# Editing a minibinder against ferritin-like metal-binding protein YciE

The target is the ferritin-like metal-binding protein YciE from Actinomycetes.

Target sequence: MTAREKVIDWLNDAHAMERALEEVLQRHAKDAEGEAEVQARIERHIDETRGQAETVRGCIESLGGDVSGSKDAFAKMFGAMQGMANRPMADTMLKNALADFAAEQFEIACYRALIVACQEIGEEDVAFRLTDILHEEESMAQFLDQHLPGAVRAALVDSQ

Starting binder: MSGVEALFELIDQFKDSEIFDNVTPEIALAFAFFLNTVDYSEDYSEEEVEERFEEFEEYVRENL

All structures and outcomes here come from computer modelling, so binding is predicted rather than measured.

## L7R, F14Y, P25H and L35N

The candidate with L7R and F14Y in the binder's first helix and P25H and L35N in its second comes out behind the starting design in the prediction. Each edit makes a hydrophobic position more polar. Neither binder settles into a reliable placement on the target, so contacts cannot explain the difference. The starting design remains the incumbent, the best design so far.

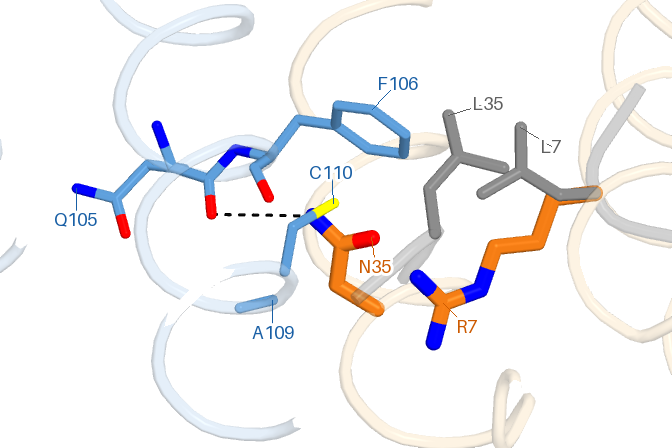
L7R and L35N with target Q105, F106, A109 and C110, the old binder overlaid on the new pose; old side chains are gray, new ones orange and target residues blue. In every panel, a dashed line is a polar contact in that particular model; the text counts only contacts that most of the models share.

## F20W and F31Y

Together, F20W and F31Y make binding less likely, by the model. They enlarge aromatic side chains in the binder's connecting loop and second helix, adding a hydrogen-bond donor to each. The binding geometry stays uncertain, and both edits are dropped.

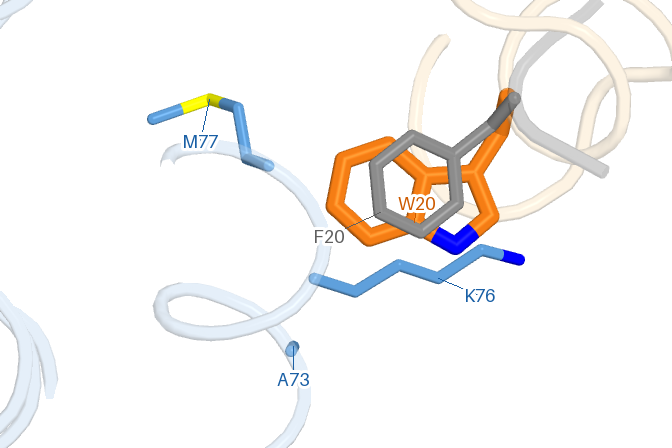
F20W with target A73, K76 and M77.

## F14L, P25I, L35V and N36Q

The combination of F14L, P25I, L35V and N36Q is predicted to be damaging. These helical edits change side-chain shape while largely preserving polarity. Again there is no dependable interface to interpret, and the incumbent stands.

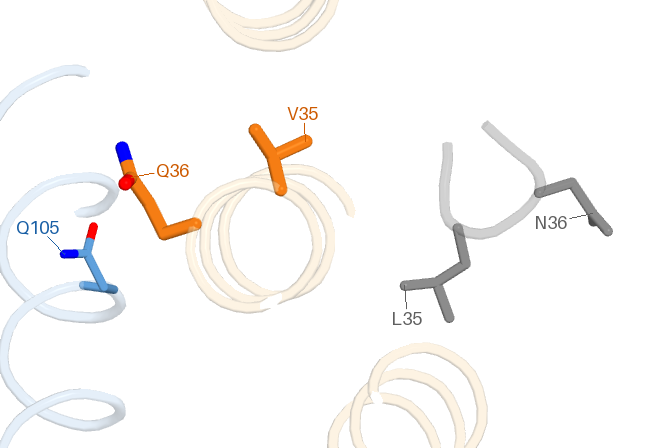
N36Q and L35V with target Q105, the old binder overlaid on the new pose.

## F14M, F20I, A32K and Y40E

With F14M, F20I, A32K and Y40E, the binder falls behind in the prediction. It loses aromatic rings from the first helix and the loops and gains charged groups. The model still cannot place it with confidence, so the cause is unknown, and nothing is carried forward.

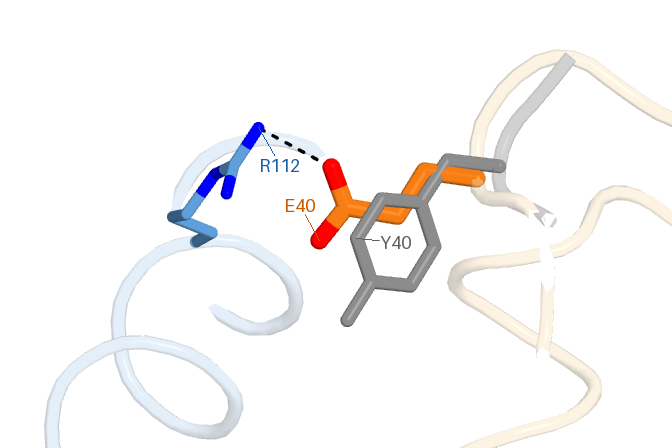
Y40E with target R112, the old binder overlaid on the new pose.

## L29A

L29A is predicted to stabilize the complex, and this candidate becomes the incumbent. A credible binding arrangement now appears, with the small alanine on the second helix just grazing the target's A102. So light a contact hardly explains the gain. Removing bulk may instead let the helix settle against the target, though there is no reliable earlier structure for comparison.

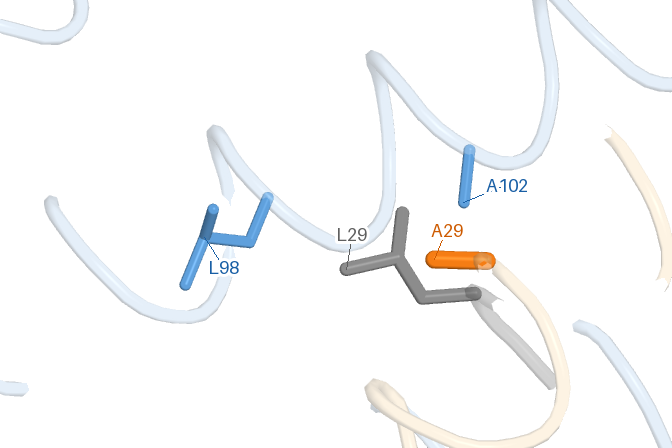
L29A with target L98 and A102.

## F14L

On its own, F14L leaves the binder less likely to bind, by the model. In the incumbent, F14 on the first helix rests against the target's M77, a favorable pairing of an aromatic ring with a sulfur-containing side chain. With leucine the placement becomes uncertain again, suggesting that the ring helps at this stage. F14 stays.

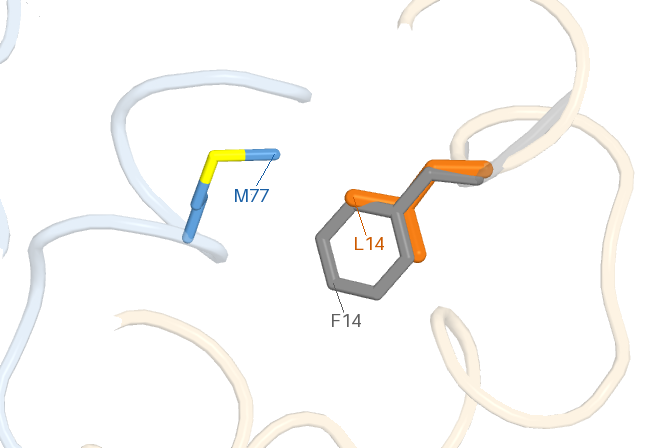
F14L with target M77.

## F8S

F8S is predicted to destabilize the complex severely. The incumbent's F8, also on the first helix, lies against the target's W10 and L114. A small, polar serine cannot cover these hydrophobic side chains, which probably explains why the model no longer finds a convincing complex. The edit is discarded.

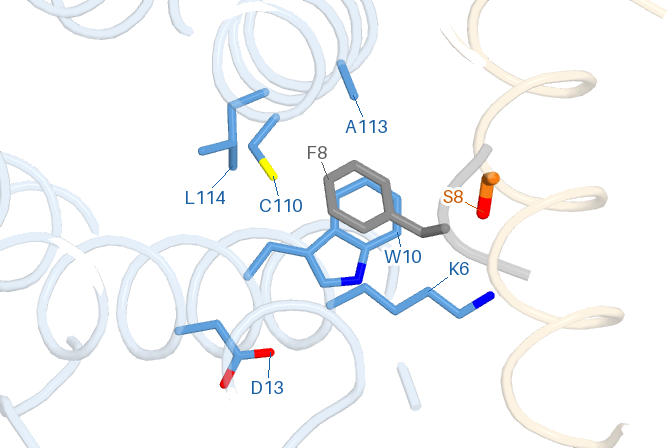
F8S with target K6, W10, D13, C110, A113 and L114.

## L7V and A28L

The pair L7V and A28L comes out far ahead in the prediction, and both edits enter the incumbent. On the second helix, A28 meets only the target's M81, whereas L28 reaches M77, M81, A102 and F106. On the first helix, shortening L7 to valine keeps the contact with target A113 and gives up A109.

The rest of the interface shifts too. Binder V4, F8 and V23 gain contacts with target A117, A113 and M77, respectively, while binder F14, K15 and F20 lose theirs with M77, A73 and K76. Filling a hydrophobic space at position 28 is an appealing explanation, but the trimming at position 7 may matter as well, and this candidate cannot separate them.

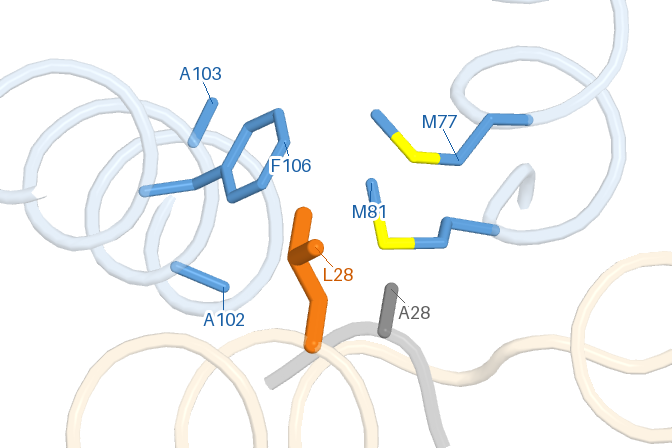
A28L with target M77, M81, A102, A103 and F106.

## V4I, K15L, T24S and N36G

Combining V4I, K15L, T24S and N36G is predicted to be highly damaging. In the incumbent, V4 nestles among the target's W10, A113, V116 and A117, and K15 forms a salt bridge with target D13. Binder T24 only brushes target M81, as N36 does A109 and R112.

The candidate has no trustworthy placement. Isoleucine might crowd the space around position 4, leucine cannot form the salt bridge, and glycine may loosen the second helix. No single edit can be blamed, and none is kept.

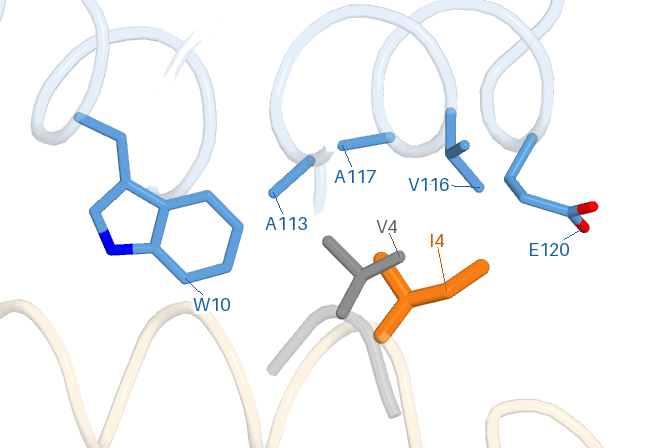
V4I with target W10, A113, V116, A117 and E120.

## V7L and V23Y

V7L with V23Y puts the candidate far behind in the prediction. The incumbent's V7 touches target A113, and its loop residue V23 touches target M77. Both replacements are larger, and the model loses confidence in where the binder sits. Crowding at either site is plausible, but the cause is unresolved. Both valines remain.

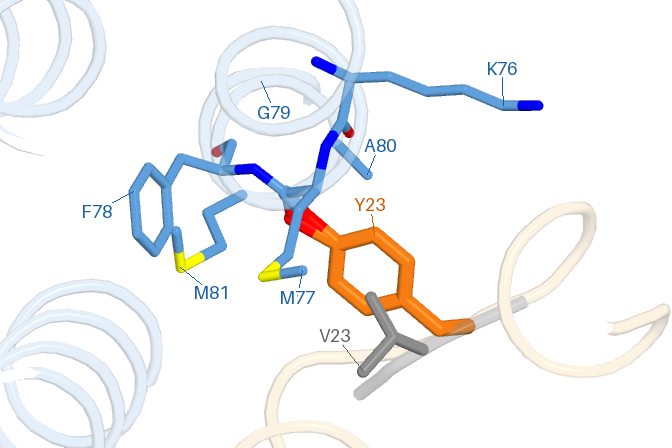
V23Y with target K76, M77, F78, G79, A80 and M81.

## L28V and L35F

The model makes binding much less likely with L28V and L35F. Both leucines belong to the second helix, with L28 among the target's M77, M81, A102 and F106, and L35 against F106 and A109. Valine has less reach and favors helices less, while phenylalanine needs more room. Either could account for the loss of a well-defined complex, even though both are hydrophobic. The leucines are retained.

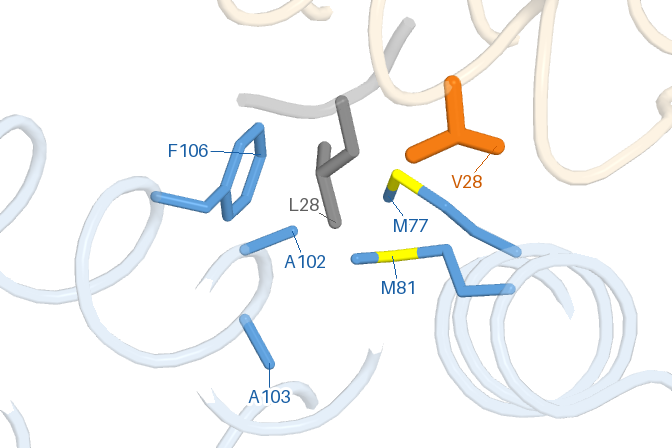
L28V with target M77, M81, A102, A103 and F106.

## E5L

E5L is predicted to destabilize the complex greatly. E5, near the start of the first helix, lies along the target's W10 and forms a salt bridge with its K6. Leucine preserves the W10 contact but cannot pair with the lysine. Farther away, binder A32 loses target F106 and binder Y40 loses target R112. The charge pair may therefore help hold the whole binder in register, and E5 stays.

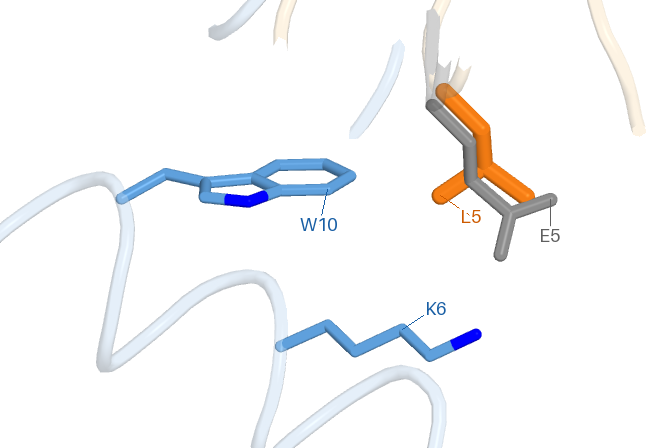
E5L with target K6 and W10.

## V23P

V23P comes out a long way behind in the prediction. In the connecting loop, valine touches the target's M77, while proline touches A80 instead. Binder F14 regains target M77 and binder L28 picks up target F78, but additional contacts need not mean a better fit. Proline restricts the backbone and may force an unfavorable loop shape. The incumbent is unchanged.

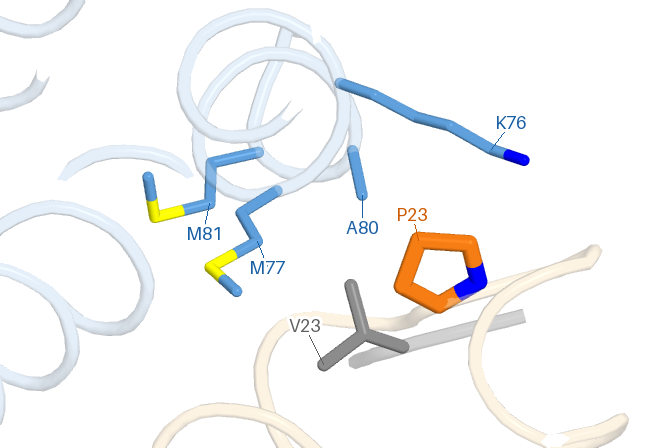
V23P with target K76, M77, A80 and M81.

## A29L

Restoring the original leucine with A29L is predicted to be advantageous, and the edit is carried forward. Alanine reaches only the target's A102, while leucine also lies against F101 and Q105.

The opposite edit was favored in the starting design, so neither residue is always preferable. Since then the binder has acquired V7 and L28, which may seat the second helix so that the longer side chain has room. An edit's value depends on the sequence around it.

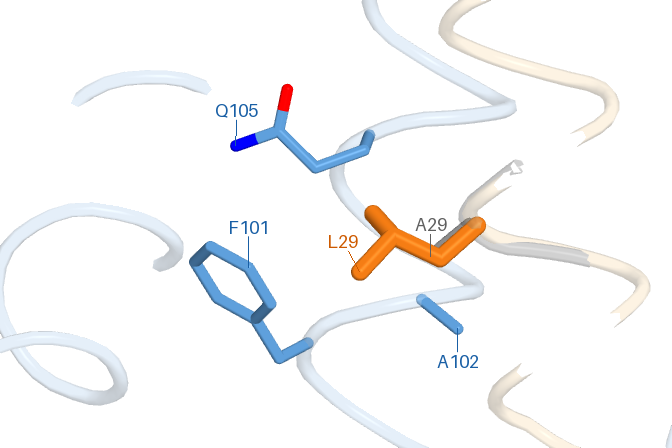
A29L with target F101, A102 and Q105.

## K15F

K15F is predicted to be tolerated, finishing about level with the incumbent. This first-helix position trades a salt bridge with the target's D13 for hydrophobic contact with A73 and F74. Binder F20 regains target K76, and binder D12 no longer sits close to the like-charged target D13. The gains may roughly offset the lost salt bridge. The incumbent keeps K15.

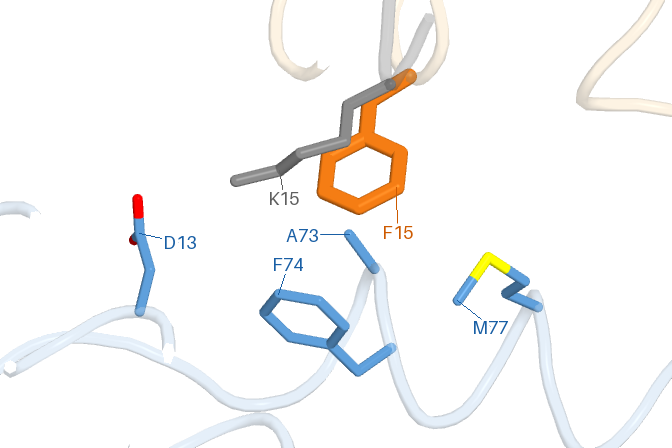
K15F with target D13, A73, F74 and M77.

## K15F, E18D, V23L and N36E

Joined by E18D, V23L and N36E, K15F gives a candidate that is more likely to bind, by the model. All of these edits enter the incumbent.

F15 again gives up the salt bridge to target D13, this time meeting K71, A73, F74 and M77. As before, binder F20 gains target K76 and binder D12 escapes the nearby D13. In the loop, position 18 has no consistent target contact with either residue, and L23 touches target M77 and M81, as V23 does by this stage. On the second helix, N36 only skims target A109 and R112, whereas E36 rests on A109 and forms a salt bridge with R112.

Since K15F alone makes little difference, the gain appears to need at least one of its companions. The new salt bridge is a plausible contributor, but N36E is not tested alone.

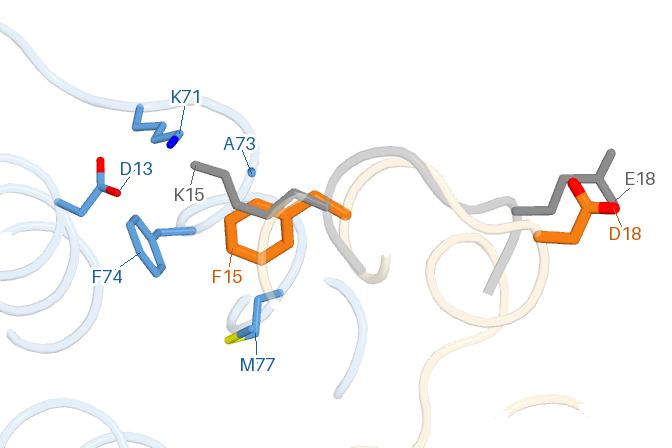
K15F and E18D with target D13, K71, A73, F74 and M77.

## E36I

E36I is predicted to destabilize the complex. Isoleucine loses the salt bridge to the target's R112 and makes only glancing contact with that residue and A109. Binder L23 also loses target M81. This supports the inference that a negative charge suits position 36 better than an uncharged, branched side chain, and E36 is kept.

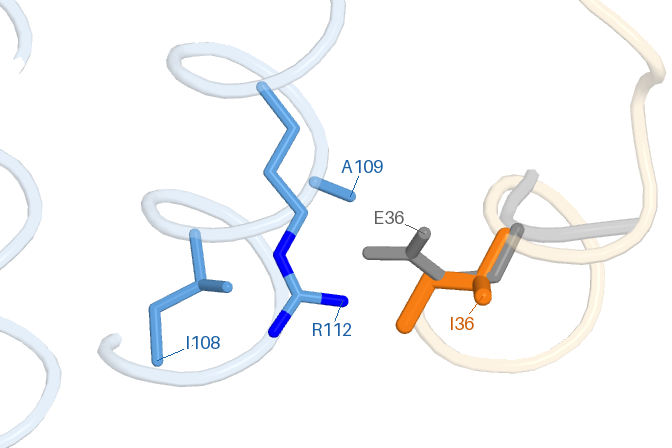
E36I with target I108, A109 and R112.

## V4N

With V4N, the binder is far less likely to bind, by the model. Valine on the first helix contacts the target's W10, A113, V116 and A117, while asparagine keeps only A113 and V116. Binder E5, F20 and E36 also lose packing against target K6, A73 and A109, respectively. A polar amide probably fits poorly in this hydrophobic patch, where it would shed water with few hydrogen bonds in return. V4 remains.

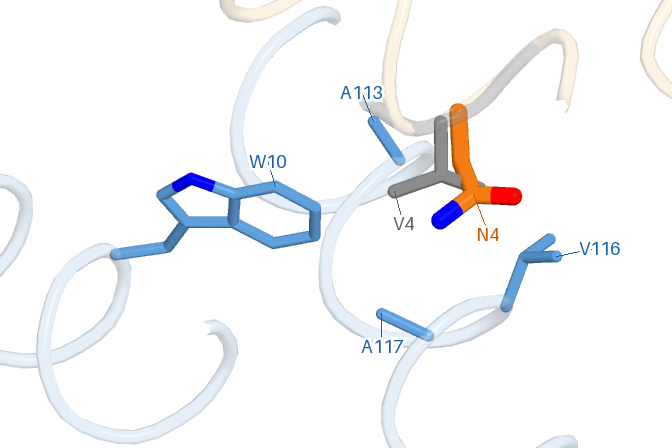
V4N with target W10, A113, V116 and A117.

## F8Y, F20L, L35F and Y40H

The set F8Y, F20L, L35F and Y40H is predicted to be severely damaging and is not kept. Each edit alters an interface residue. Binder F8 contacts target W10, A113 and L114, F20 contacts A73, K76 and M77, and L35 contacts F106 and A109. Binder Y40, in the loop after the second helix, lies against target R112, A113 and V116 and hydrogen-bonds to the A113 backbone.

The candidate cannot be placed reliably. A buried hydroxyl at position 8, a missing ring at 20, extra bulk at 35 or shorter reach at 40 could each contribute. L35F has now appeared in two candidates that fall far behind, though never alone.

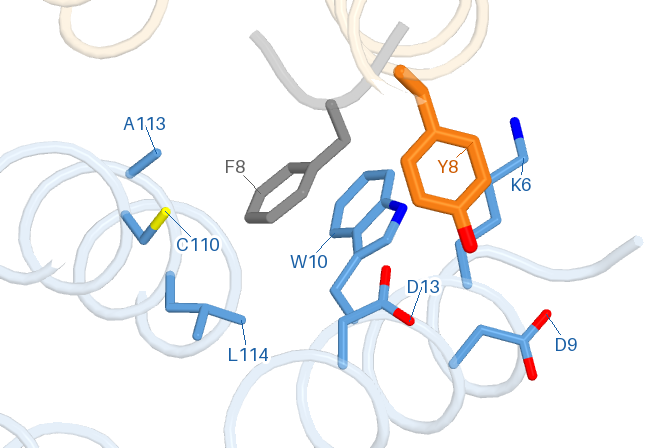
F8Y with target K6, D9, W10, D13, C110, A113 and L114, the variant overlaid on the earlier design's pose.

## The best design and what the target wants

The best design carries L7V, K15F, E18D, V23L, A28L and N36E, with position 29 back at leucine. It comes out far ahead of the start in the prediction and has a confidently modelled interface.

Final binder: MSGVEAVFELIDQFFDSDIFDNLTPEILLAFAFFLETVDYSEDYSEEEVEERFEEFEEYVRENL

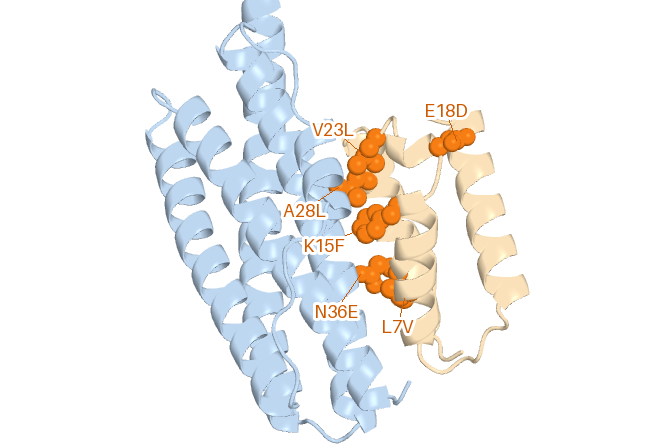
The whole final complex, with the target pale blue, the binder pale orange and side chains that differ from the start shown as orange spheres.

The predictions favor a closely fitted hydrophobic face against the target's helices. On the binder's first helix, they favor compact, nonpolar V4 and aromatic F8 at the patch around target W10 and A113, with V7 alongside. On the second, L28 spans target M77, M81, A102 and F106, and L29 adds F101 and Q105 in the context of V7 and L28.

Binder I11, F31, A32 and L35 also cover target F106, while F15, F20 and L23 gather around target M77. Binder Y40 supplies packing and a backbone hydrogen bond at target A113. Most of these supporting positions are not tested singly, so their preferences are less certain.

At the edges, the predictions favor acidic side chains facing basic ones: binder E5 with target K6, and binder E36 with target R112. Binder D21 makes a similar, untested pairing with target K76.

The model argues against polar replacements such as asparagine at position 4 or serine at 8, proline at 23, and hydrophobic replacements for the glutamates at 5 and 36. Extra bulk at 7 or 35 and a shorter side chain at 28 also call for caution, although that evidence comes only from combined edits.